# A nanobody on the surface of a Lar family protein

The nanobody covers a long helix, a short strand and neighbouring loops of its target, a Lar family restriction alleviation protein from Photorhabdus. All structures and changes in binding described here come from computation, not measurement.

The target sequence: MKDELNLPCECGGTAVLCWSLWGDKYSYRHKCVRCQDESISYDTPEESASAWMKRMSEAIENHFKTQ

The starting nanobody: QVQLVESGGGLVQAGGSLRLSCAASGRTSGIRIMGWFRQAQGKEREFVATIALGGGYPYYTNSVKGRFTISRDDATNTVYLQMNSLKPEDTAIYYCAALKYRPGDSRRKGNFDLYWGQGTQVTVSS

Backbone model:
């Protein structure tokens, strides 16, 4: 995985950056190619990546708490 | 399986700097995220910074953005946390964490094993 914005997923797969053009505005989200879990859309690729990694960091915290 | 060893903690004056290290050893194949969490006395353990392996994308909690930098040495499976402009509020035990992918059923949440270090104390005096 060589793209800077390919991110790990809770399922063990890879979440990739997806984007759409609506008129002349772009929106961005992450979607796991293995389990199809996906985020809401954001105005920049960086916001989408940050939101995805926030979910992963929270998942780590939750695994600790449920031990 | 996986052992995580932290180092670099200590006592420092407000405004100072520390660099934490965490070396991963053992069966490290499959680690997808490494990061730092901290626990202040009387509080729950909280997220500080993580770094995605492969692309190296970092993520920080808001209170440390611009002051802390996480980085990784892929060759040695070591992550670092450079902590600058330290504040008394940063005082905590800092834990290294690693999230390792489990082979098999990969379509459900929580398909990772989670490993923690023993923690290293960071104390920032005013």
């Amino acid at each position: 995985m060589k793209d800077e914005l390919n991110l790990p997923c809770e399922c063990g797969g890879t979440a990739v950056l997806c984007w759409s053009l609506w008129g002349d505005k772009y929106s961005y989200r992450h979607k796991c190619v293995r389990c199809q879990d996906e985020s809401i859309s954001y105005d920049t690729p960086e916001e989408s990546a940050s939101a995805w990694m926030k979910r992963m960091s929270e998942a780590i915290e939750n695994h600790f708490k449920t031990q | 399986q996986v052992q995580l060893v932290e180092s670099g903690g200590g006592l420092v004056q407000a405004g100072g700097s520390l660099r934490l290290s965490c070396a991963a050893s053992g069966r490290t194949s499959g680690i997808r995220i490494m990061g730092w969490f901290r626990q202040a006395q009387g509080k729950e353990r909280e997220f500080v910074a993580t770094i995605a392996l492969g692309g190296g994308y970092p993520y920080y909690t808001n209170s440390v953005k611009g002051r802390f930098t996480i980085s990784r040495d892929d060759a040695t499976n070591t992550v670092y946390l450079q902590m600058n402009s330290l504040k008394p509020e940063d005082t905590a035990i800092y834990y290294c964490a690693a999230l390792k992918y489990r082979p098999g059923d990969s379509r459900r949440k929580g398909n990772f094993d989670l490993y923690w270090g023993q923690g290293t104390q960071v104390t920032v005096s005013s």

Numbering runs sequentially along each chain, without an antibody scheme. Mutations are always in the nanobody, and each design is compared with the parent sequence, the best so far.

## CDR2 and CDR3

What comes of changing serine 106 to tryptophan, arginine 108 to isoleucine and phenylalanine 112 to leucine? Ser106 hydrogen-bonds to target Arg34, while the others graze target Glu10. Computed binding holds about level, and the parent sequence stays. Trp106 lies against target Cys11, Arg34 and Cys35, but lost polar contacts may offset this.

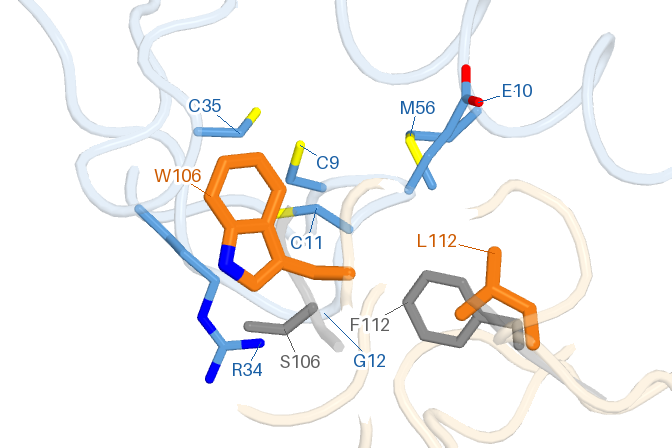
Serine 106 to tryptophan and phenylalanine 112 to leucine near target Glu10 and Arg34, with old side chains gray, new ones orange and target residues blue. These views use one predicted model apiece and draw its polar contacts as dashes; the text goes by what most predictions agree on, which may be fewer bonds.

What about tyrosine 57 to asparagine, serine 106 to threonine and arginine 108 to tyrosine? Tyr57 covers target Leu5, Leu7, Ala49 and Met53, and the others sit by the target's loops. Predicted affinity falls, with no reliable pose. Small, polar asparagine probably suits that greasy patch poorly.

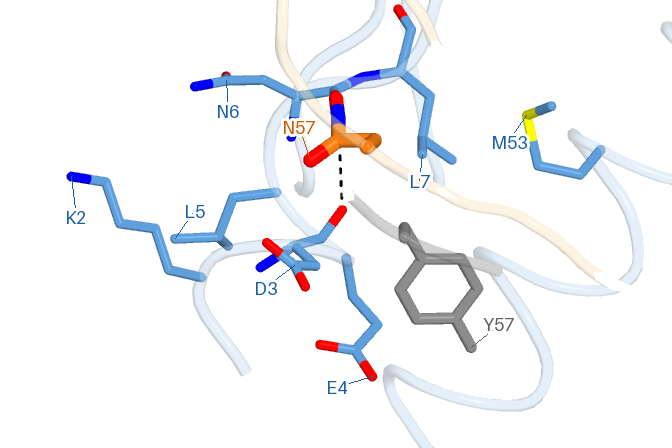
Tyrosine 57 to asparagine beside target Leu5, Leu7 and Met53.

How do glycine 54 to asparagine, tyrosine 57 to isoleucine, proline 58 to serine and proline 103 to aspartate fare? Only Tyr57 has steady contacts, on that same patch. Computed binding goes up, and this becomes the parent sequence. Ile57 keeps hydrophobic contact with target Leu7, Ala49 and Met53, and Asn54 brushes target Asp3 and Asn6. The contacts do not clearly explain the gain.

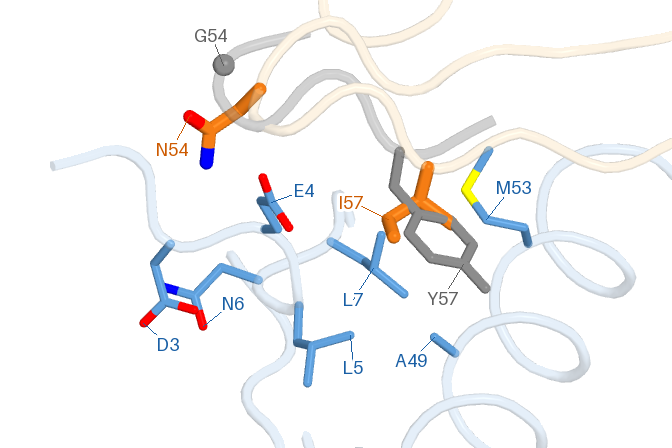
Tyrosine 57 to isoleucine and glycine 54 to asparagine near target Asp3, Leu7 and Met53.

What follows from leucine 99 to alanine, arginine 107 to tyrosine and glycine 110 to tyrosine? Leu99 touches target Ile60, Arg107 touches target Arg34, and Gly110 pairs backbones with target Glu10. Predicted affinity rises, and all three carry forward. Tyr110 spans target Glu10, Ala59 and His63, plausibly adding buried surface. The nanobody's Asn111 gains a hydrogen bond to target Cys11, and its Asp105 a salt bridge to target Arg34.

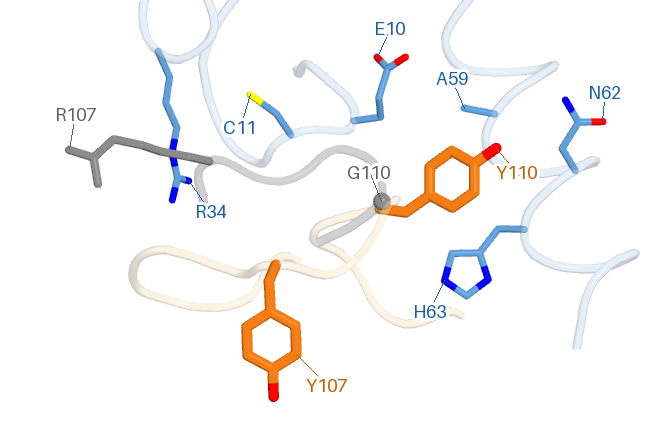
Glycine 110 to tyrosine and arginine 107 to tyrosine near target Glu10, Arg34 and His63.

## The target's strand, loops and long helix

What happens with tyrosine 59 to asparagine, aspartate 105 to glycine and phenylalanine 112 to tyrosine? Tyr59 rests on target Met53 and Lys54, Asp105 holds the salt bridge, and Phe112 meets target Glu10, Ile60 and His63. Computed binding goes down. Asn59 adds a hydrogen bond to target Ser50, but the bridge disappears and nanobody Tyr110 loses contacts, perhaps outweighing it.

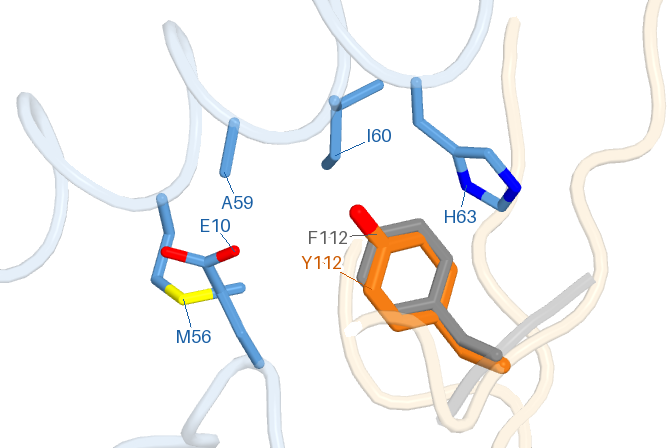
Phenylalanine 112 to tyrosine among target Glu10, Ile60 and His63.

And arginine 32 to asparagine, asparagine 111 to tyrosine and phenylalanine 112 to tyrosine? Arg32 hydrogen-bonds to the target backbone at Gly12, Asn111 does so at Glu10 and Cys11, and Phe112 sits by target His63. Predicted affinity falls sharply. These hydrogen bonds vanish, suggesting that Asn32 is too short and Tyr111 too bulky to make them.

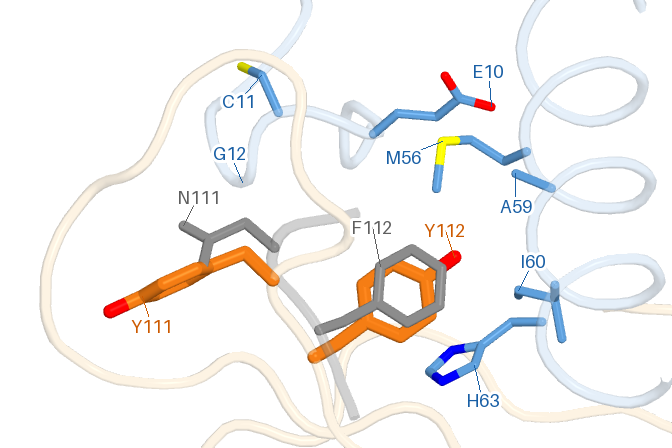
Phenylalanine 112 to tyrosine and asparagine 111 to tyrosine near target Glu10, Cys11 and His63.

How does a design fare with arginine 32 to glutamine, tyrosine 101 to serine, glycine 104 to arginine and tyrosine 110 to glycine? Arg32 and Tyr101 touch target Pro8 and Gly12, Gly104 grazes target Arg34, and Tyr110 reaches the helix. Computed binding goes down. Gln32 and Ser101 lose backbone hydrogen bonds to the target, and Gly110 cannot cover the helix. Several losses may contribute.

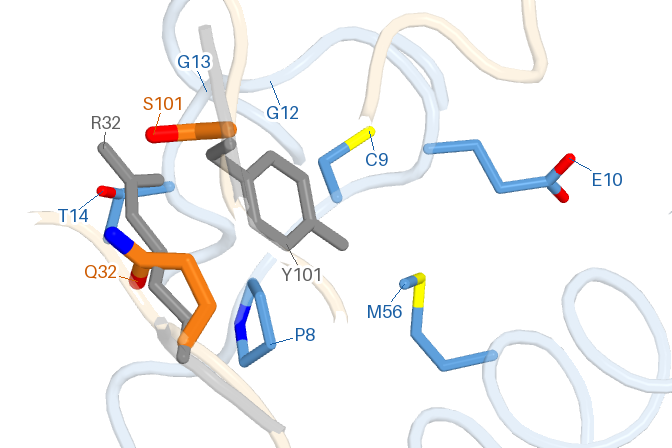
Arginine 32 to glutamine and tyrosine 101 to serine beside target Pro8 and Gly12.

What of isoleucine 33 to valine, aspartate 105 to alanine and tyrosine 110 to threonine? Ile33 touches target Pro8, Met56 and Ile60, Asp105 pairs with target Arg34, and Tyr110 covers target Ala59 and His63. Predicted affinity falls. The salt bridge goes, Val33 misses Met56 and Thr110 only hydrogen-bonds to target Glu10, so the smaller side chains probably underfill the interface.

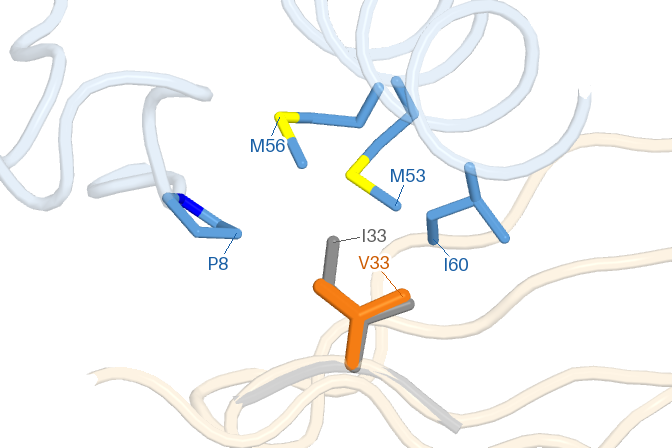
Isoleucine 33 to valine beside target Pro8, Met56 and Ile60.

Where do arginine 32 to tyrosine, tyrosine 59 to proline and leucine 114 to phenylalanine lead? Arg32 meets target Pro8 and Gly12, Tyr59 target Met53 and Lys54, and Leu114 target Ile60, His63 and Phe64. Computed binding goes down steeply, and the pose is uncertain. Proline might distort the nanobody's strand, but no contacts are available to check.

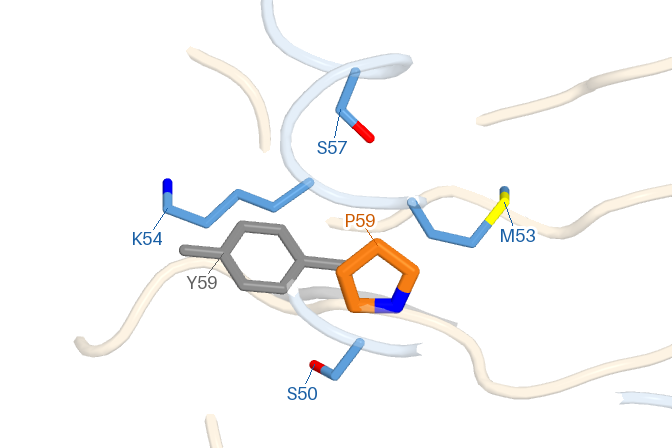
Tyrosine 59 to proline near target Met53 and Lys54.

What results from alanine 52 to aspartate, alanine 99 to leucine and tyrosine 101 to serine? Ala52 touches target Met53, Ala99 grazes target Ile60, and Tyr101 meets target Pro8, Cys9 and Gly12. Predicted affinity rises, giving a new parent sequence. Leu99 regains its hydrophobic contact with Ile60 and Asp52 reaches target Leu7, while Ser101 keeps only Gly12. Better packing may help, although position 99 has now changed in both directions within improved designs.

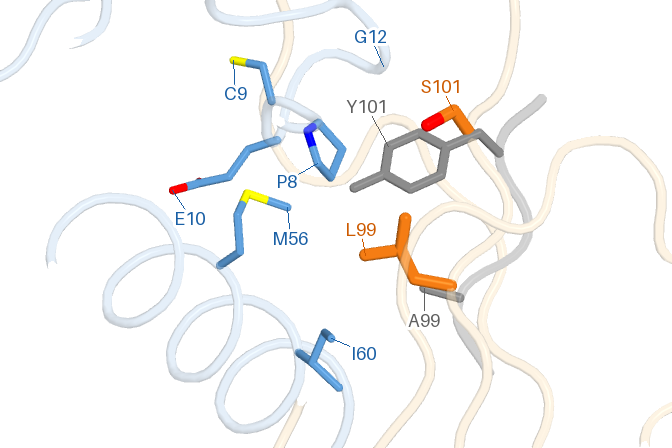
Tyrosine 101 to serine and alanine 99 to leucine near target Gly12 and Ile60.

## Around the target's Glu10 loop and N-terminus

What do arginine 102 to tryptophan, aspartate 105 to tyrosine and asparagine 111 to serine do? Arg102 grazes target Gly12 and Arg34, Asp105 now has no steady partner, and Asn111 hydrogen-bonds to target Glu10 and Cys11. Computed binding goes down. Ser111 loses both bonds and the new rings add no contacts, so the loop is probably held less well.

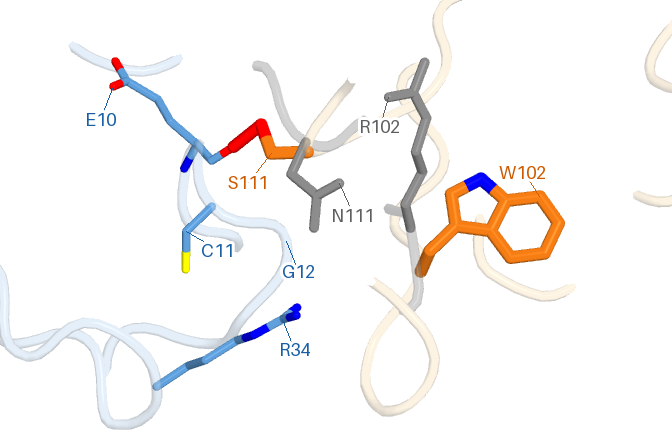
Asparagine 111 to serine and arginine 102 to tryptophan near target Cys11 and Arg34.

How about arginine 32 to phenylalanine, asparagine 54 to phenylalanine, tyrosine 107 to isoleucine and asparagine 111 to glutamine? Arg32 now hydrogen-bonds to target Thr14, Asn54 to the target backbone at Asp3 and Asn6, and Asn111 to the Glu10 loop; Tyr107 touches target Cys35. Predicted affinity falls far, with no trustworthy pose. Phenylalanine side chains cannot supply hydrogen bonds, which may contribute.

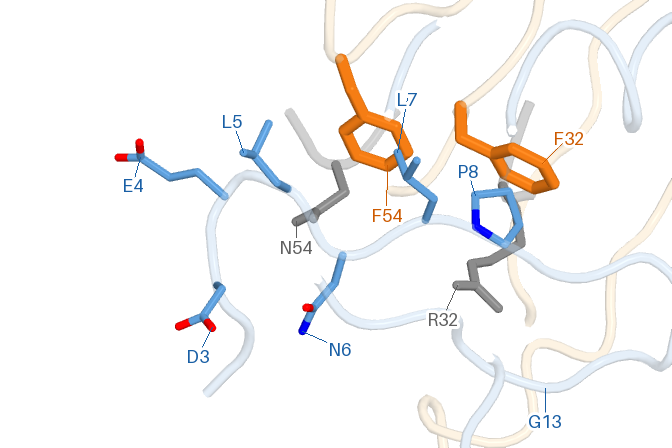
Arginine 32 to phenylalanine and asparagine 54 to phenylalanine near target Asp3, Asn6 and Pro8.

What happens on changing tyrosine 59 to glutamine, serine 106 to valine and phenylalanine 112 to lysine? Tyr59 lies on target Met53 and Lys54, Ser106 brushes target Cys11 and Arg34, and Phe112 meets target Glu10 and His63. Computed binding goes down greatly, leaving the pose unresolved. Losing both aromatic rings is a plausible cause.

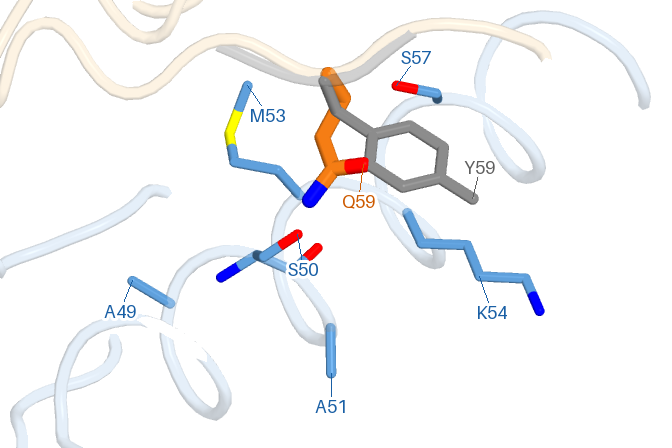
Tyrosine 59 to glutamine near target Met53 and Lys54, with the variant laid onto the parent sequence's pose.

And isoleucine 51 to methionine, asparagine 54 to lysine, arginine 102 to tryptophan and asparagine 111 to lysine? Ile51 and Arg102 only skim the target, while both asparagines hydrogen-bond to its backbone. Predicted affinity falls steeply. Neither lysine keeps those bonds, and Lys111 sits near target Arg34, where like charges may repel.

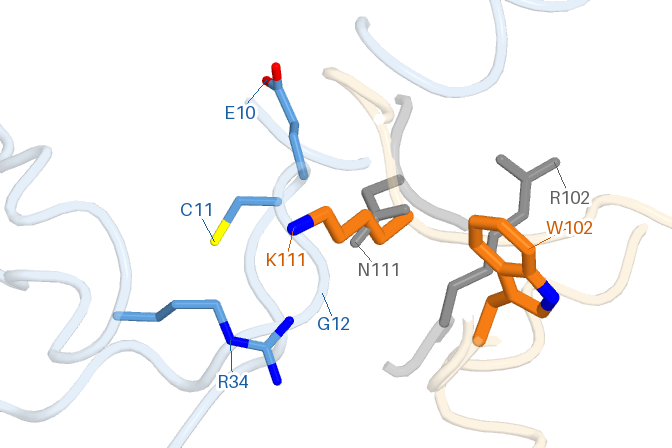
Asparagine 111 to lysine and arginine 102 to tryptophan near target Cys11 and Arg34.

What comes of isoleucine 57 to tyrosine, glycine 104 to glutamine and asparagine 111 to tryptophan? Ile57 covers the patch around target Leu7, Gly104 grazes target Arg34, and Asn111 holds the Glu10 loop. Computed binding goes down sharply. The pose shifts, and Trp111 trades the loop's hydrogen bonds for contacts with target Ala59 and His63. Tyr57 still covers its patch, making position 111 the likelier cause.

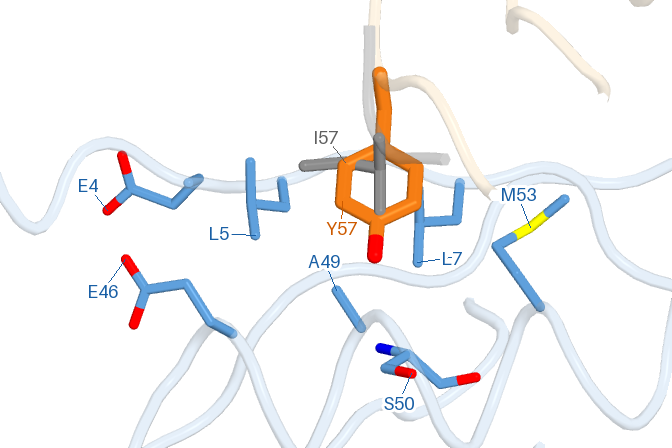
Isoleucine 57 to tyrosine beside target Leu5, Leu7 and Met53.

How do serine 106 to threonine, tyrosine 110 to serine and asparagine 111 to aspartate fare? Ser106 brushes target Arg34, Tyr110 covers target Ala59 and His63, and both Tyr110 and Asn111 bond to the Glu10 loop. Predicted affinity falls a long way. Ser110 loses steady contact and Asp111 only grazes the loop, perhaps because its carboxylate cannot donate a hydrogen bond as an amide does.

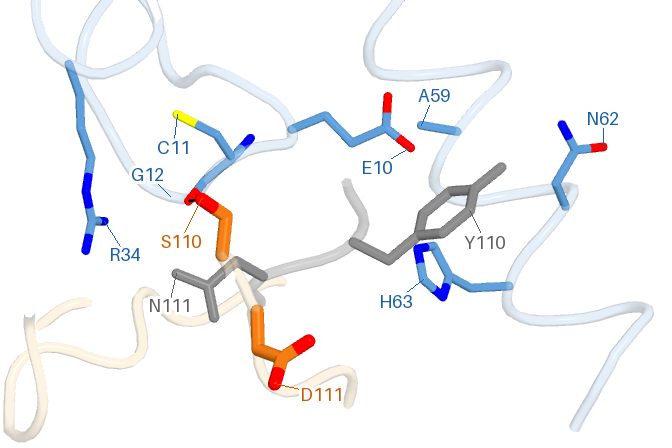
Asparagine 111 to aspartate and tyrosine 110 to serine near target Glu10, Cys11 and His63.

## The whole interface

The best design is the parent sequence that introduced Asp52 and Ser101. Its modelled interface is confident, and its predicted affinity is far above the start's.

Its sequence: QVQLVESGGGLVQAGGSLRLSCAASGRTSGIRIMGWFRQAQGKEREFVATIDLNGGISYYTNSVKGRFTISRDDATNTVYLQMNSLKPEDTAIYYCAALKSRDGDSYRKYNFDLYWGQGTQVTVSS

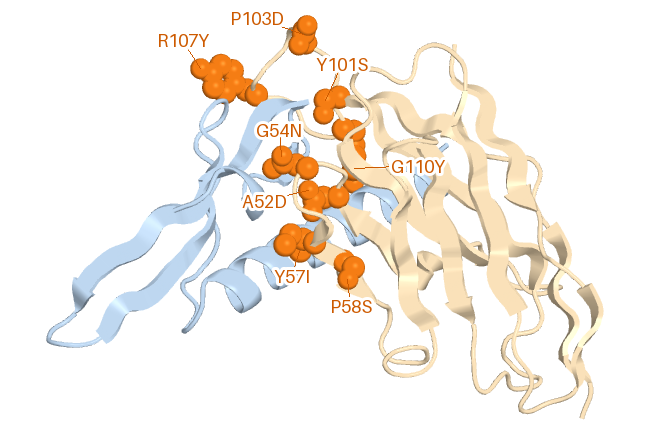
The final complex, with the target pale blue, the nanobody pale orange and side chains that differ from the start as orange spheres.

The predictions favor hydrophobic cover along the target's helix and adjoining patch: nanobody Ile33 on target Pro8 and Met56, Ile57 on target Leu7 and Met53, Tyr59 on target Met53 and Lys54, and Tyr110 and Phe112 by target His63. Nanobody Phe37, Leu99, Leu114 and Trp116 surround target Ile60.

At the edges they favor hydrogen-bond donors: nanobody Arg32 toward target Thr14, Asn54 toward the target's N-terminal backbone, and especially Asn111 toward target Cys11. Every design replacing Arg32, Tyr59, Tyr110 or Asn111 has lower predicted affinity, although mutations always come in groups and none is isolated. The predictions argue against replacing those residues, against a small polar side chain at nanobody position 57, and against lysine at 111 beside target Arg34.